# Fitting a nanobody to archaeal ribosomal protein uL24

How does a binder grip a surface that is both oily and positively charged? On this site of uL24, an archaeal large ribosomal subunit protein, an isoleucine and a phenylalanine lie among lysines and arginines. Covering the hydrophobic side chains means displacing water without stranding the charges beside them.

The target sequence is: MVTSSQPRKQRKYRYNAPLHIKSKFMTANLSEDLKKKYSKRSARVIVGDVVKIMRGDHAGTEGKVREVDVKREHVTVEGVSVAKADGKEEARPIHPSNLMITKLNLEDEKRVASLERK

The starting nanobody is: EVQLVESGGGLVQTGGSLRLSCTASGSISDFEVMGWYRQVPGTQYELVAGIDDDGETGYEDSVKGRFTISRDNAKNTLYLQMNSLKPEDTGMYYCAGVDSYTLGRSWGQGTQVTVSS

The predicted pose of the binder on its target:
């Protein structure tokens, strides 16, 4: 879509341009098996991916991605929180660069196509 | 793998300007997105500015209007023009890029920017 230089200036700043750019940085390394299978080093992290934490206090922990917060460039991972007595979890945000994807969520056909594209 | 090397950092007074450069060992056209991150040691990196392969840019709110990201494909160089610098802009600035095909992330060694009052 081509944007005009005049009447769309105010609408452009509301267009979520920072989130579009930030989303392209939201990648995590693939495990060796996944790298071989898809011939890619990394993939965009989405909810439902299974990841292993590679650095920090929770290094070595594996869990499913629960939320992806593009604005803050963080994800939350099941099993990287402490359930309280009231049943609520205290999630710990983790930057995708500290993650390795060990199992991909392949429910979205567009993602599958993107992963299999040479 | 493409290597990224930053330069142009230094010590500058409040209100001053710096231009950061990031030179790639390969073609920057192979990145679907490039950008500048900054960090105070011991804290999280934050994306300050980014530019994608279509030329669309994005900026952190605190730098809008003061910083301009651009790239020159012929020189294989990404730039960050930083104007009206403030002490809170002090930090290590890193160039980063995501490869269009592999989605692998390249990350430079960083260049220090120090803004004195």

Numbering is sequential along each chain, with no antibody scheme. Every structure and binding outcome here is computed, not measured.

Initially, binder V33, Y37, L47 and V98 surround target F25. Binder E1, E32, D52 and E60 pair with target R41, R44, K24 and K22, respectively, while the CDR3 backbone hydrogen-bonds to target K40, R41 and S42. Each trial mutates the best binder so far, called the reference.

## Trial 1

Is predicted binding lost with T102Y/G104Y? Yes, predicted binding declines sharply. In CDR3, T102 makes backbone hydrogen bonds with target R41 and S42, and G104 grazes both. The variant has no reliable pose, perhaps because two added rings crowd this close approach.

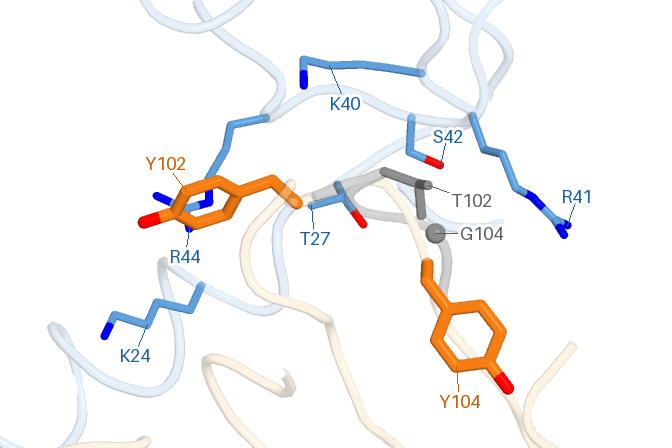
T102Y/G104Y is overlaid on the earlier pose near target R41 and S42, with old side chains gray, new ones orange and target residues blue. The close-ups each come from a single predicted structure, whose polar contacts are dashed; the text counts only contacts that most of the models share.

## Trial 2

If we introduce E32G/T57S/T102P, should we expect improvement? No, expect a steep decline. No convincing complex emerges. Glycine cannot keep CDR1's salt bridge to target R44, and proline lacks a backbone NH to donate. Either could matter, though the change at CDR2's lightly contacting T57 cannot be excluded.

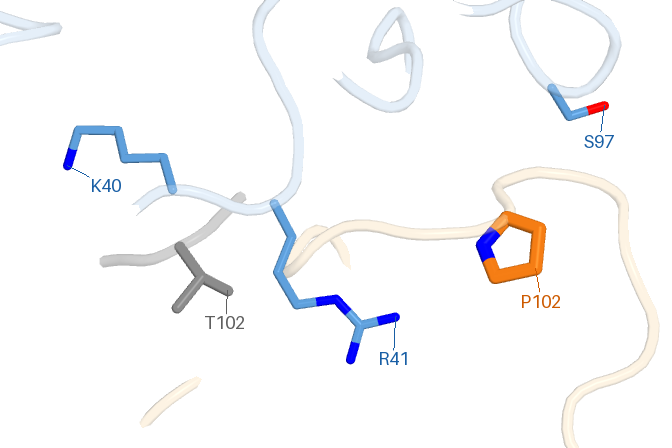
T102P is overlaid on the earlier pose beside target K40 and R41.

## Trial 3

How would we characterise G50W/G97P/R105M? Very unfavourable: predicted binding suffers, and the pose becomes uncertain. Binder G50 and G97 skim target I21 and F25, where tryptophan may not fit and proline may distort the backbone. Methionine also forfeits R105's hydrogen bond to the backbone of target F25.

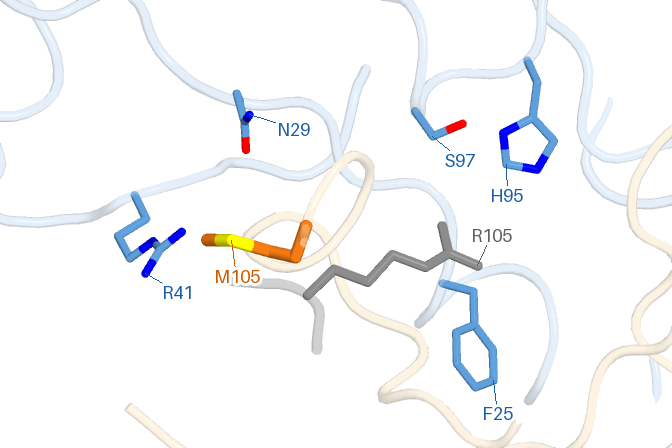
R105M is overlaid on the earlier pose near target F25.

## Trial 4

Is G35L/Y59V/A96Y a gain, a loss or a wash? A large predicted loss. Binder G35 and A96 lie at the edge of target F25, and Y59 brushes target P18. Enlarging the first two may fill space the phenylalanine needs, but without a dependable pose this remains inference.

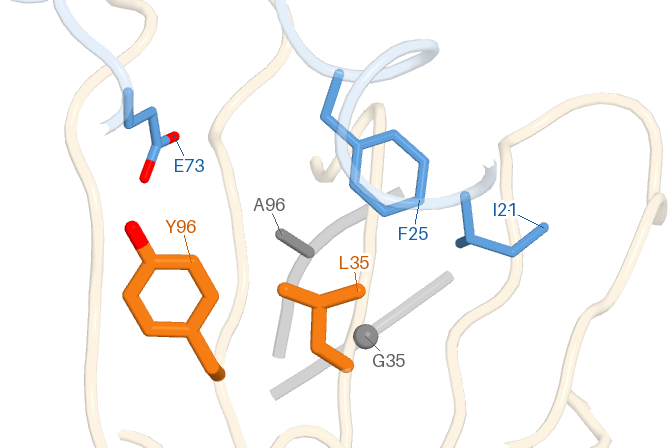
G35L/A96Y is shown with target I21, F25 and E73.

## Trial 5

Is E56I/T102D predicted to bind less well than the reference? No, better binding is predicted. In CDR2, E56 only skirts the target, whereas I56 packs against target H20. D102 keeps threonine's backbone bonds, adding a salt bridge to target R41 and packing against K40. Binder V33 also reaches target I21, and binder D53 pairs with target K24. Either mutation may contribute, and both enter the reference.

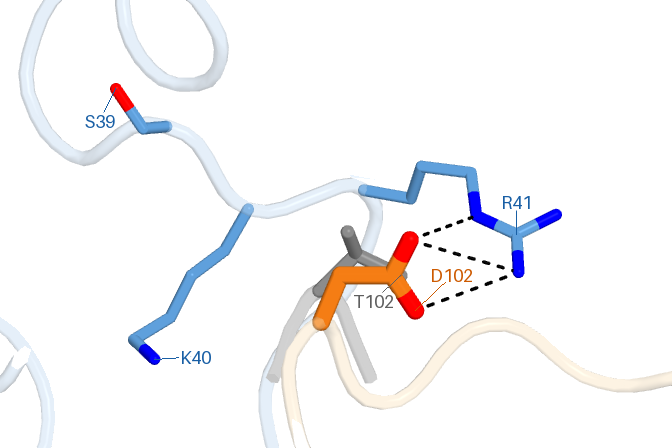
T102D is shown beside target S39, K40 and R41.

## Trial 6

Does modelled binding fall with M34R/D99N? Yes, it is predicted to decline. Both binder positions remain marginal, 34 near target F25 and 99 near R41 or S42. However, binder E1 loses its bridge to target R41, and I56 leaves target H20. The added net positive charge may suit this basic site poorly.

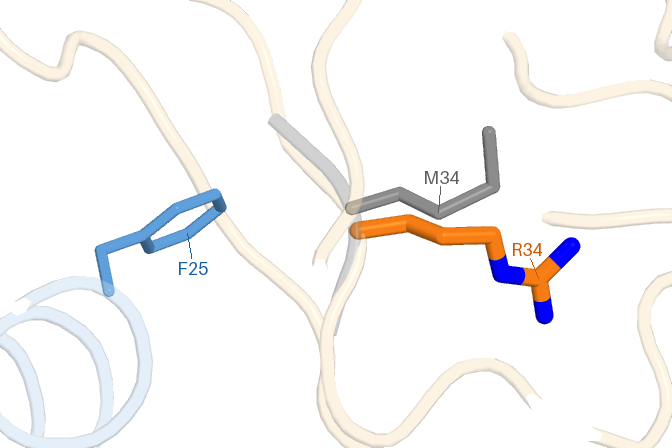
M34R is shown near target F25.

## Trial 7

Should we expect G58E/L103T to improve the binder? No, expect a large decline. Where glycine hardly reaches, E58 packs along target P18 to I21 and hydrogen-bonds to the backbone. But position 103 trades packing on target S42 and A43 for R41, and the salt bridges from binder E1 and D53 disappear. New contacts in one loop need not mean a better interface.

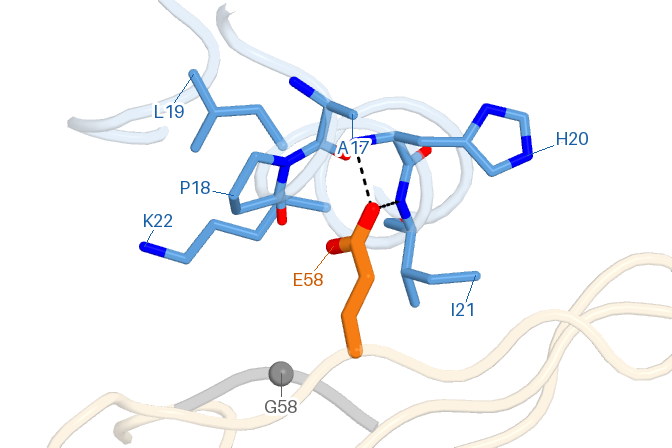
G58E is shown along target A17 to K22.

## Trial 8

What is the effect of I51V/G58I? Neutral: predicted binding is essentially unaltered. Binder position 51 loses its faint contact with target I21, while I58 newly packs against target P18, I21 and K22. Meanwhile, binder V33 leaves target I21 and D52 loses its hydrogen bond to target H20. Gains and losses seem to cancel, and the reference stays.

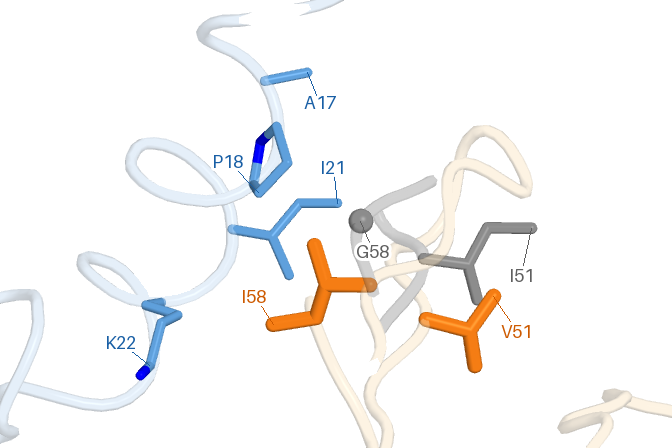
I51V/G58I is shown with target P18, I21 and K22.

## Trial 9

Gain, loss or wash for G50M/V98K? A heavy predicted loss, with no credible pose. Lysine puts a charge where binder V98 covers target F25, and methionine, like tryptophan earlier, adds bulk beside target I21. Either could spoil the hydrophobic fit.

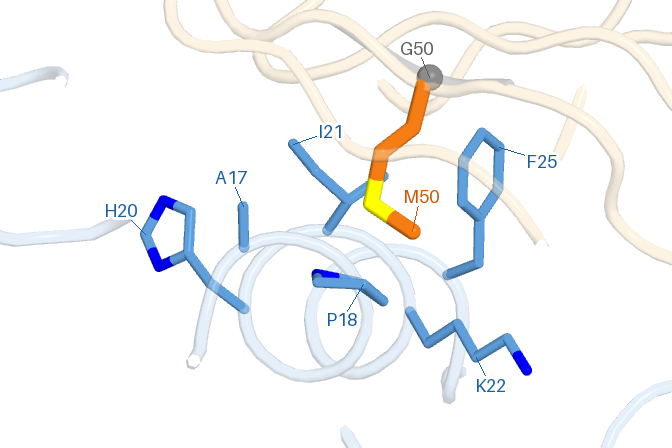
G50M is overlaid on the earlier pose near target I21 and F25.

## Trial 10

Would I56E/D102T/G104A be expected to bind less well? Yes, weaker binding is predicted. The two reversions remove packing on target H20 and the bridge from position 102 to target R41, and binder D53 releases target K24. A104 packs on R41 more than glycine does, apparently without compensating.

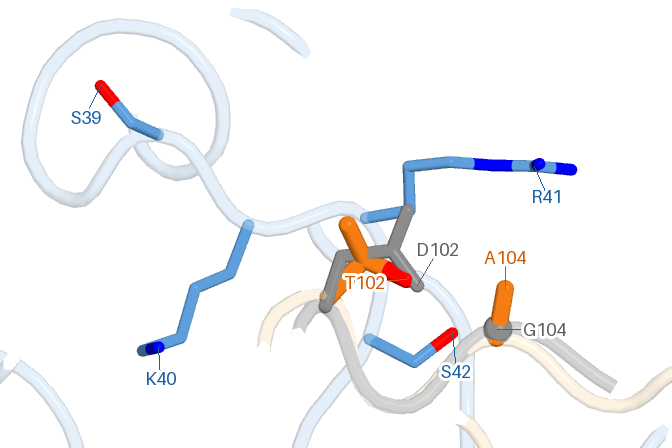
D102T/G104A is shown beside target K40, R41 and S42.

## Trial 11

Is computed binding lost with S100K/R105F? Yes, predicted binding weakens. Neither residue at binder position 100 makes lasting contact. F105 packs on target F25 but gives up arginine's hydrogen bonds to the backbone of F25 and T27, and binder E1 and D53 lose their salt bridges. Hydrophobic contact may be a poor substitute for those bonds.

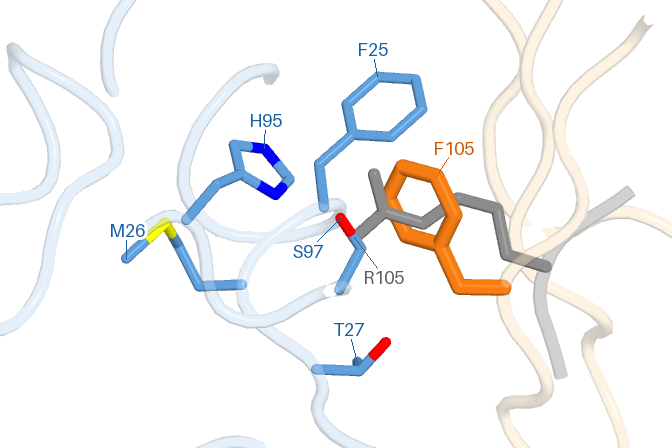
R105F is shown with target F25 and T27.

## Trial 12

If we introduce D52Q/Y101D/D102H, should predicted binding improve? No, expect a severe decline. Q52 still hydrogen-bonds to target H20 but cannot form a salt bridge with K24. H102 only grazes target K40 to S42, losing aspartate's bridge and backbone bonds, while D101 retains the backbone bond to K40. Weakening two anchors together plausibly explains the drop.

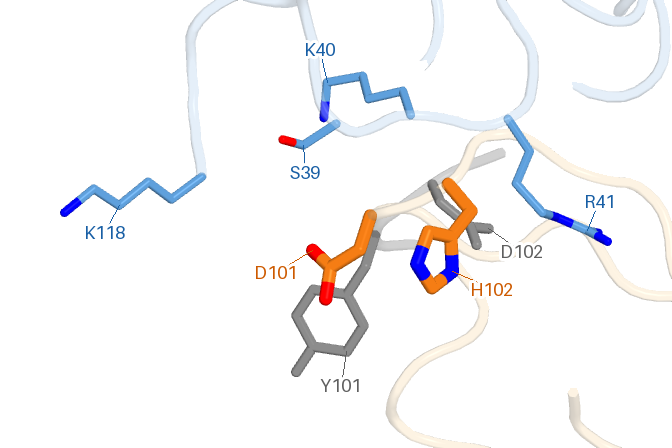
Y101D/D102H is shown near target K40 and R41.

## Trial 13

How does D54V/D102G affect modelled binding? Unfavourably: predicted binding suffers. Binder position 54 stays clear of the target. G102 bonds to target S42 and A43 instead of R41 and S42, and the pose moves, with binder E32 replacing D52 and D53 as the partner of target K24. Glycine's flexibility may let CDR3 slip.

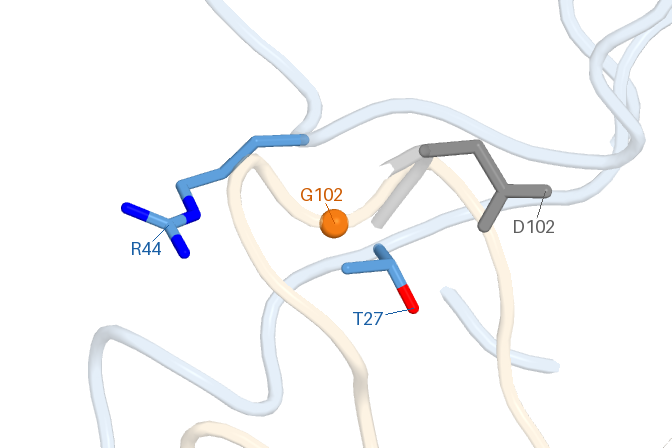
D102G is shown with target T27 and R44, with the old binder overlaid on the new pose.

## Trial 14

Is S100K/D102T a gain, a loss or a wash? A predicted wash, so the reference stands. Binder position 100 remains out of contact. T102 loses the salt bridge to target R41 but keeps the backbone bonds with R41 and S42, suggesting that these matter more than the charge.

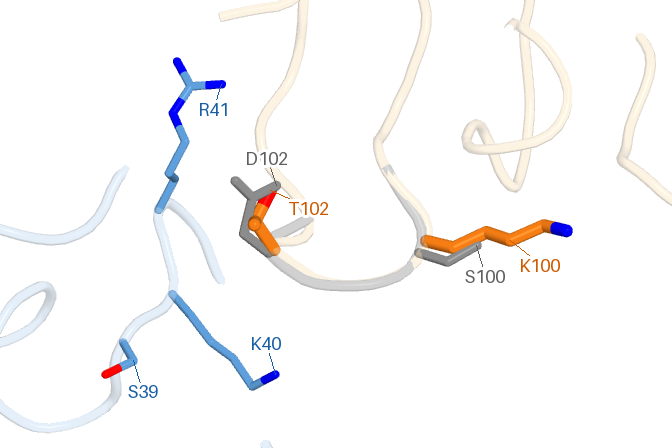
S100K/D102T is shown near target S39, K40 and R41.

## Trial 15

Is I56L/D102R expected to bind less well than the reference? Yes, weaker binding is predicted. L56 packs on target H20 as isoleucine does. R102, however, loses aspartate's bonds and only brushes target R41, perhaps through charge repulsion. The pose shifts, and binder S100 takes over backbone bonding to R41.

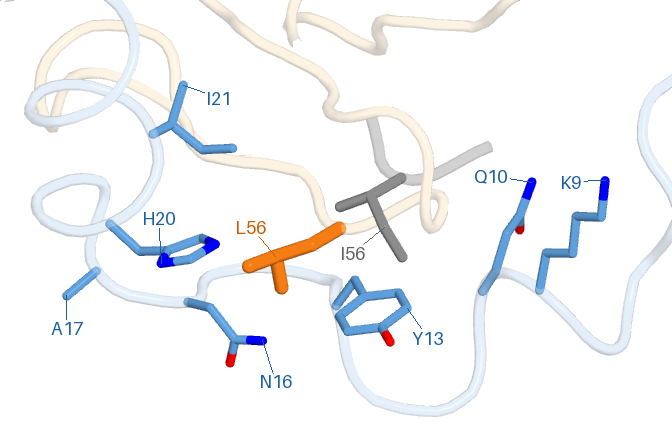
I56L is shown near target A17, H20 and I21.

## Trial 16

Do we lose predicted binding with T57I/Y101V? No, a gain is predicted, and both mutations join the reference. Binder position 57 still only skims target A17 and I21. V101 keeps tyrosine's backbone bond to target K40, which needs no ring. These unchanged contacts do not explain the improvement.

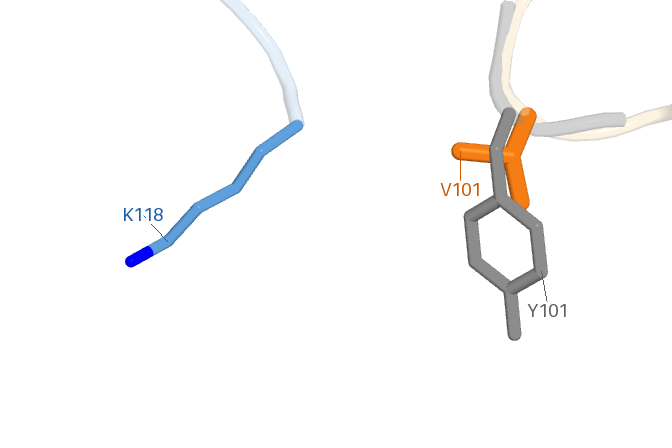
Y101V is shown with target K118.

## Trial 17

Should M34W/V98T/R105D improve the binder? No, expect a steep decline, with no trustworthy pose. All three binder positions adjoin target F25. Tryptophan adds bulk at a glancing contact, threonine makes V98's packing surface polar, and aspartate cannot donate R105's backbone-directed hydrogen bond. Their effects cannot be separated.

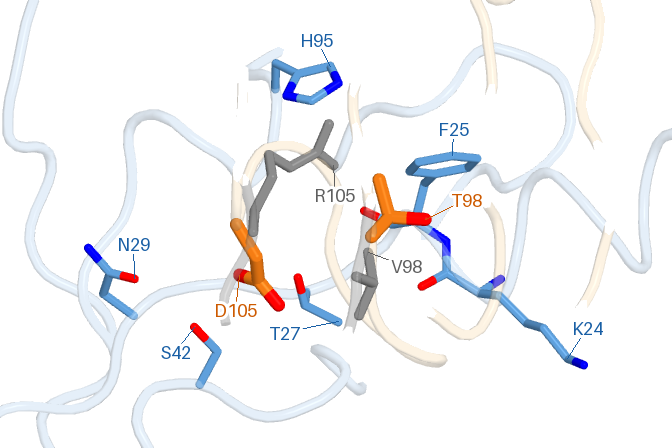
V98T/R105D is overlaid on the earlier pose near target F25 and T27.

## Trial 18

How would we characterise M34I/I51T/G97A? Favourable: predicted binding improves, and all three enter the reference. As before, binder positions 34 and 97 lightly touch target F25, and 51 lightly touches I21. The one new contact is binder E32 packing on target K24. Subtle reshaping of the loops may help, but the contacts leave the cause open.

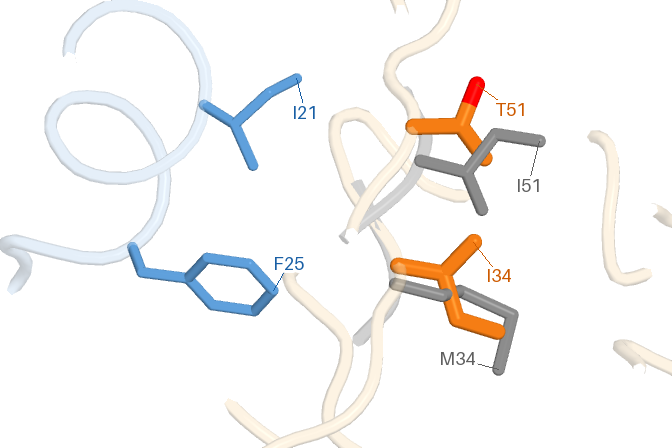
M34I/I51T is shown near target I21 and F25.

## Trial 19

Gain, loss or wash with G50S/D102Y/L103I? A large predicted loss, and the binder finds no convincing placement. Serine enlarges position 50 beside target I21, tyrosine adds a ring where D102 bonds to target R41 and S42, and isoleucine alters the branching that L103 presents to S42. Any of these could disturb a close fit.

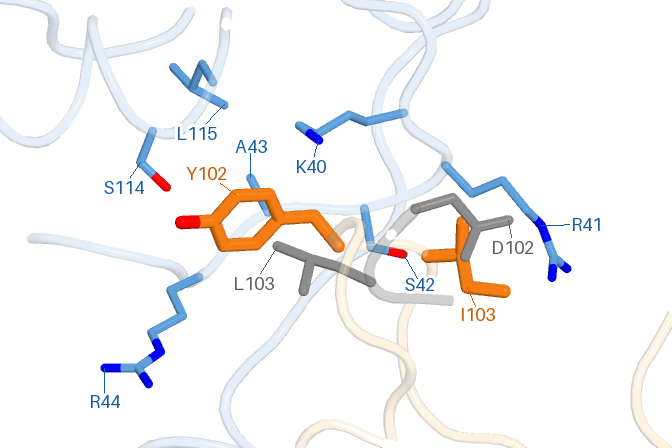
D102Y/L103I is overlaid on the earlier pose along target K40 to R44.

## What this target wants

The best design comes from trial 18 and carries M34I/I51T/E56I/T57I/G97A/Y101V/T102D. It is predicted to bind far better than the start, with moderate confidence in the modelled interface.

Its sequence is: EVQLVESGGGLVQTGGSLRLSCTASGSISDFEVIGWYRQVPGTQYELVAGTDDDGIIGYEDSVKGRFTISRDNAKNTLYLQMNSLKPEDTGMYYCAAVDSVDLGRSWGQGTQVTVSS

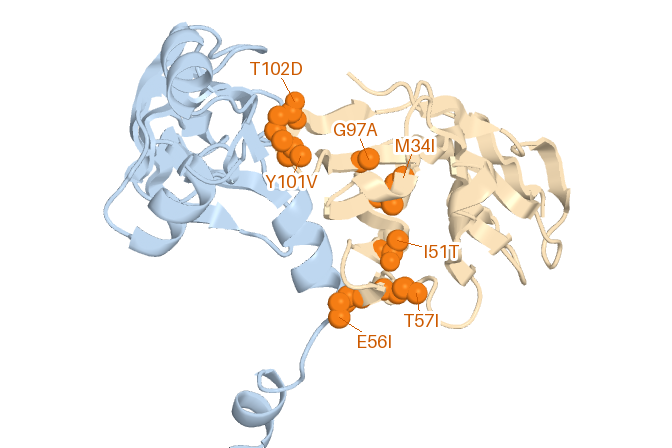
The final complex shows the target in pale blue and the binder in pale orange, with side chains that differ from the start as orange spheres.

The predictions favour hydrophobic cover for target I21 and F25, supplied by binder V33, Y37, L47, A96 and V98, with I56 against target H20. Around it they favour acids: binder D52 and D53 for target K24, E32 for R44, and E1 for R41.

They also favour preserving the bonds from the CDR3 backbone to target K40 through S42. Aspartate or threonine at binder position 102 supports them, and the final D102 does so without a salt bridge. Binder L103 packs on target S42, while R105 donates hydrogen bonds to the backbone of target F25 and T27.

The predictions argue against replacing binder G50 or R105, making V98 polar, adding bulk at 35 and 96, or putting a ring, glycine or arginine at 102. Because every trial combines mutations, these warnings describe patterns and do not isolate single causes.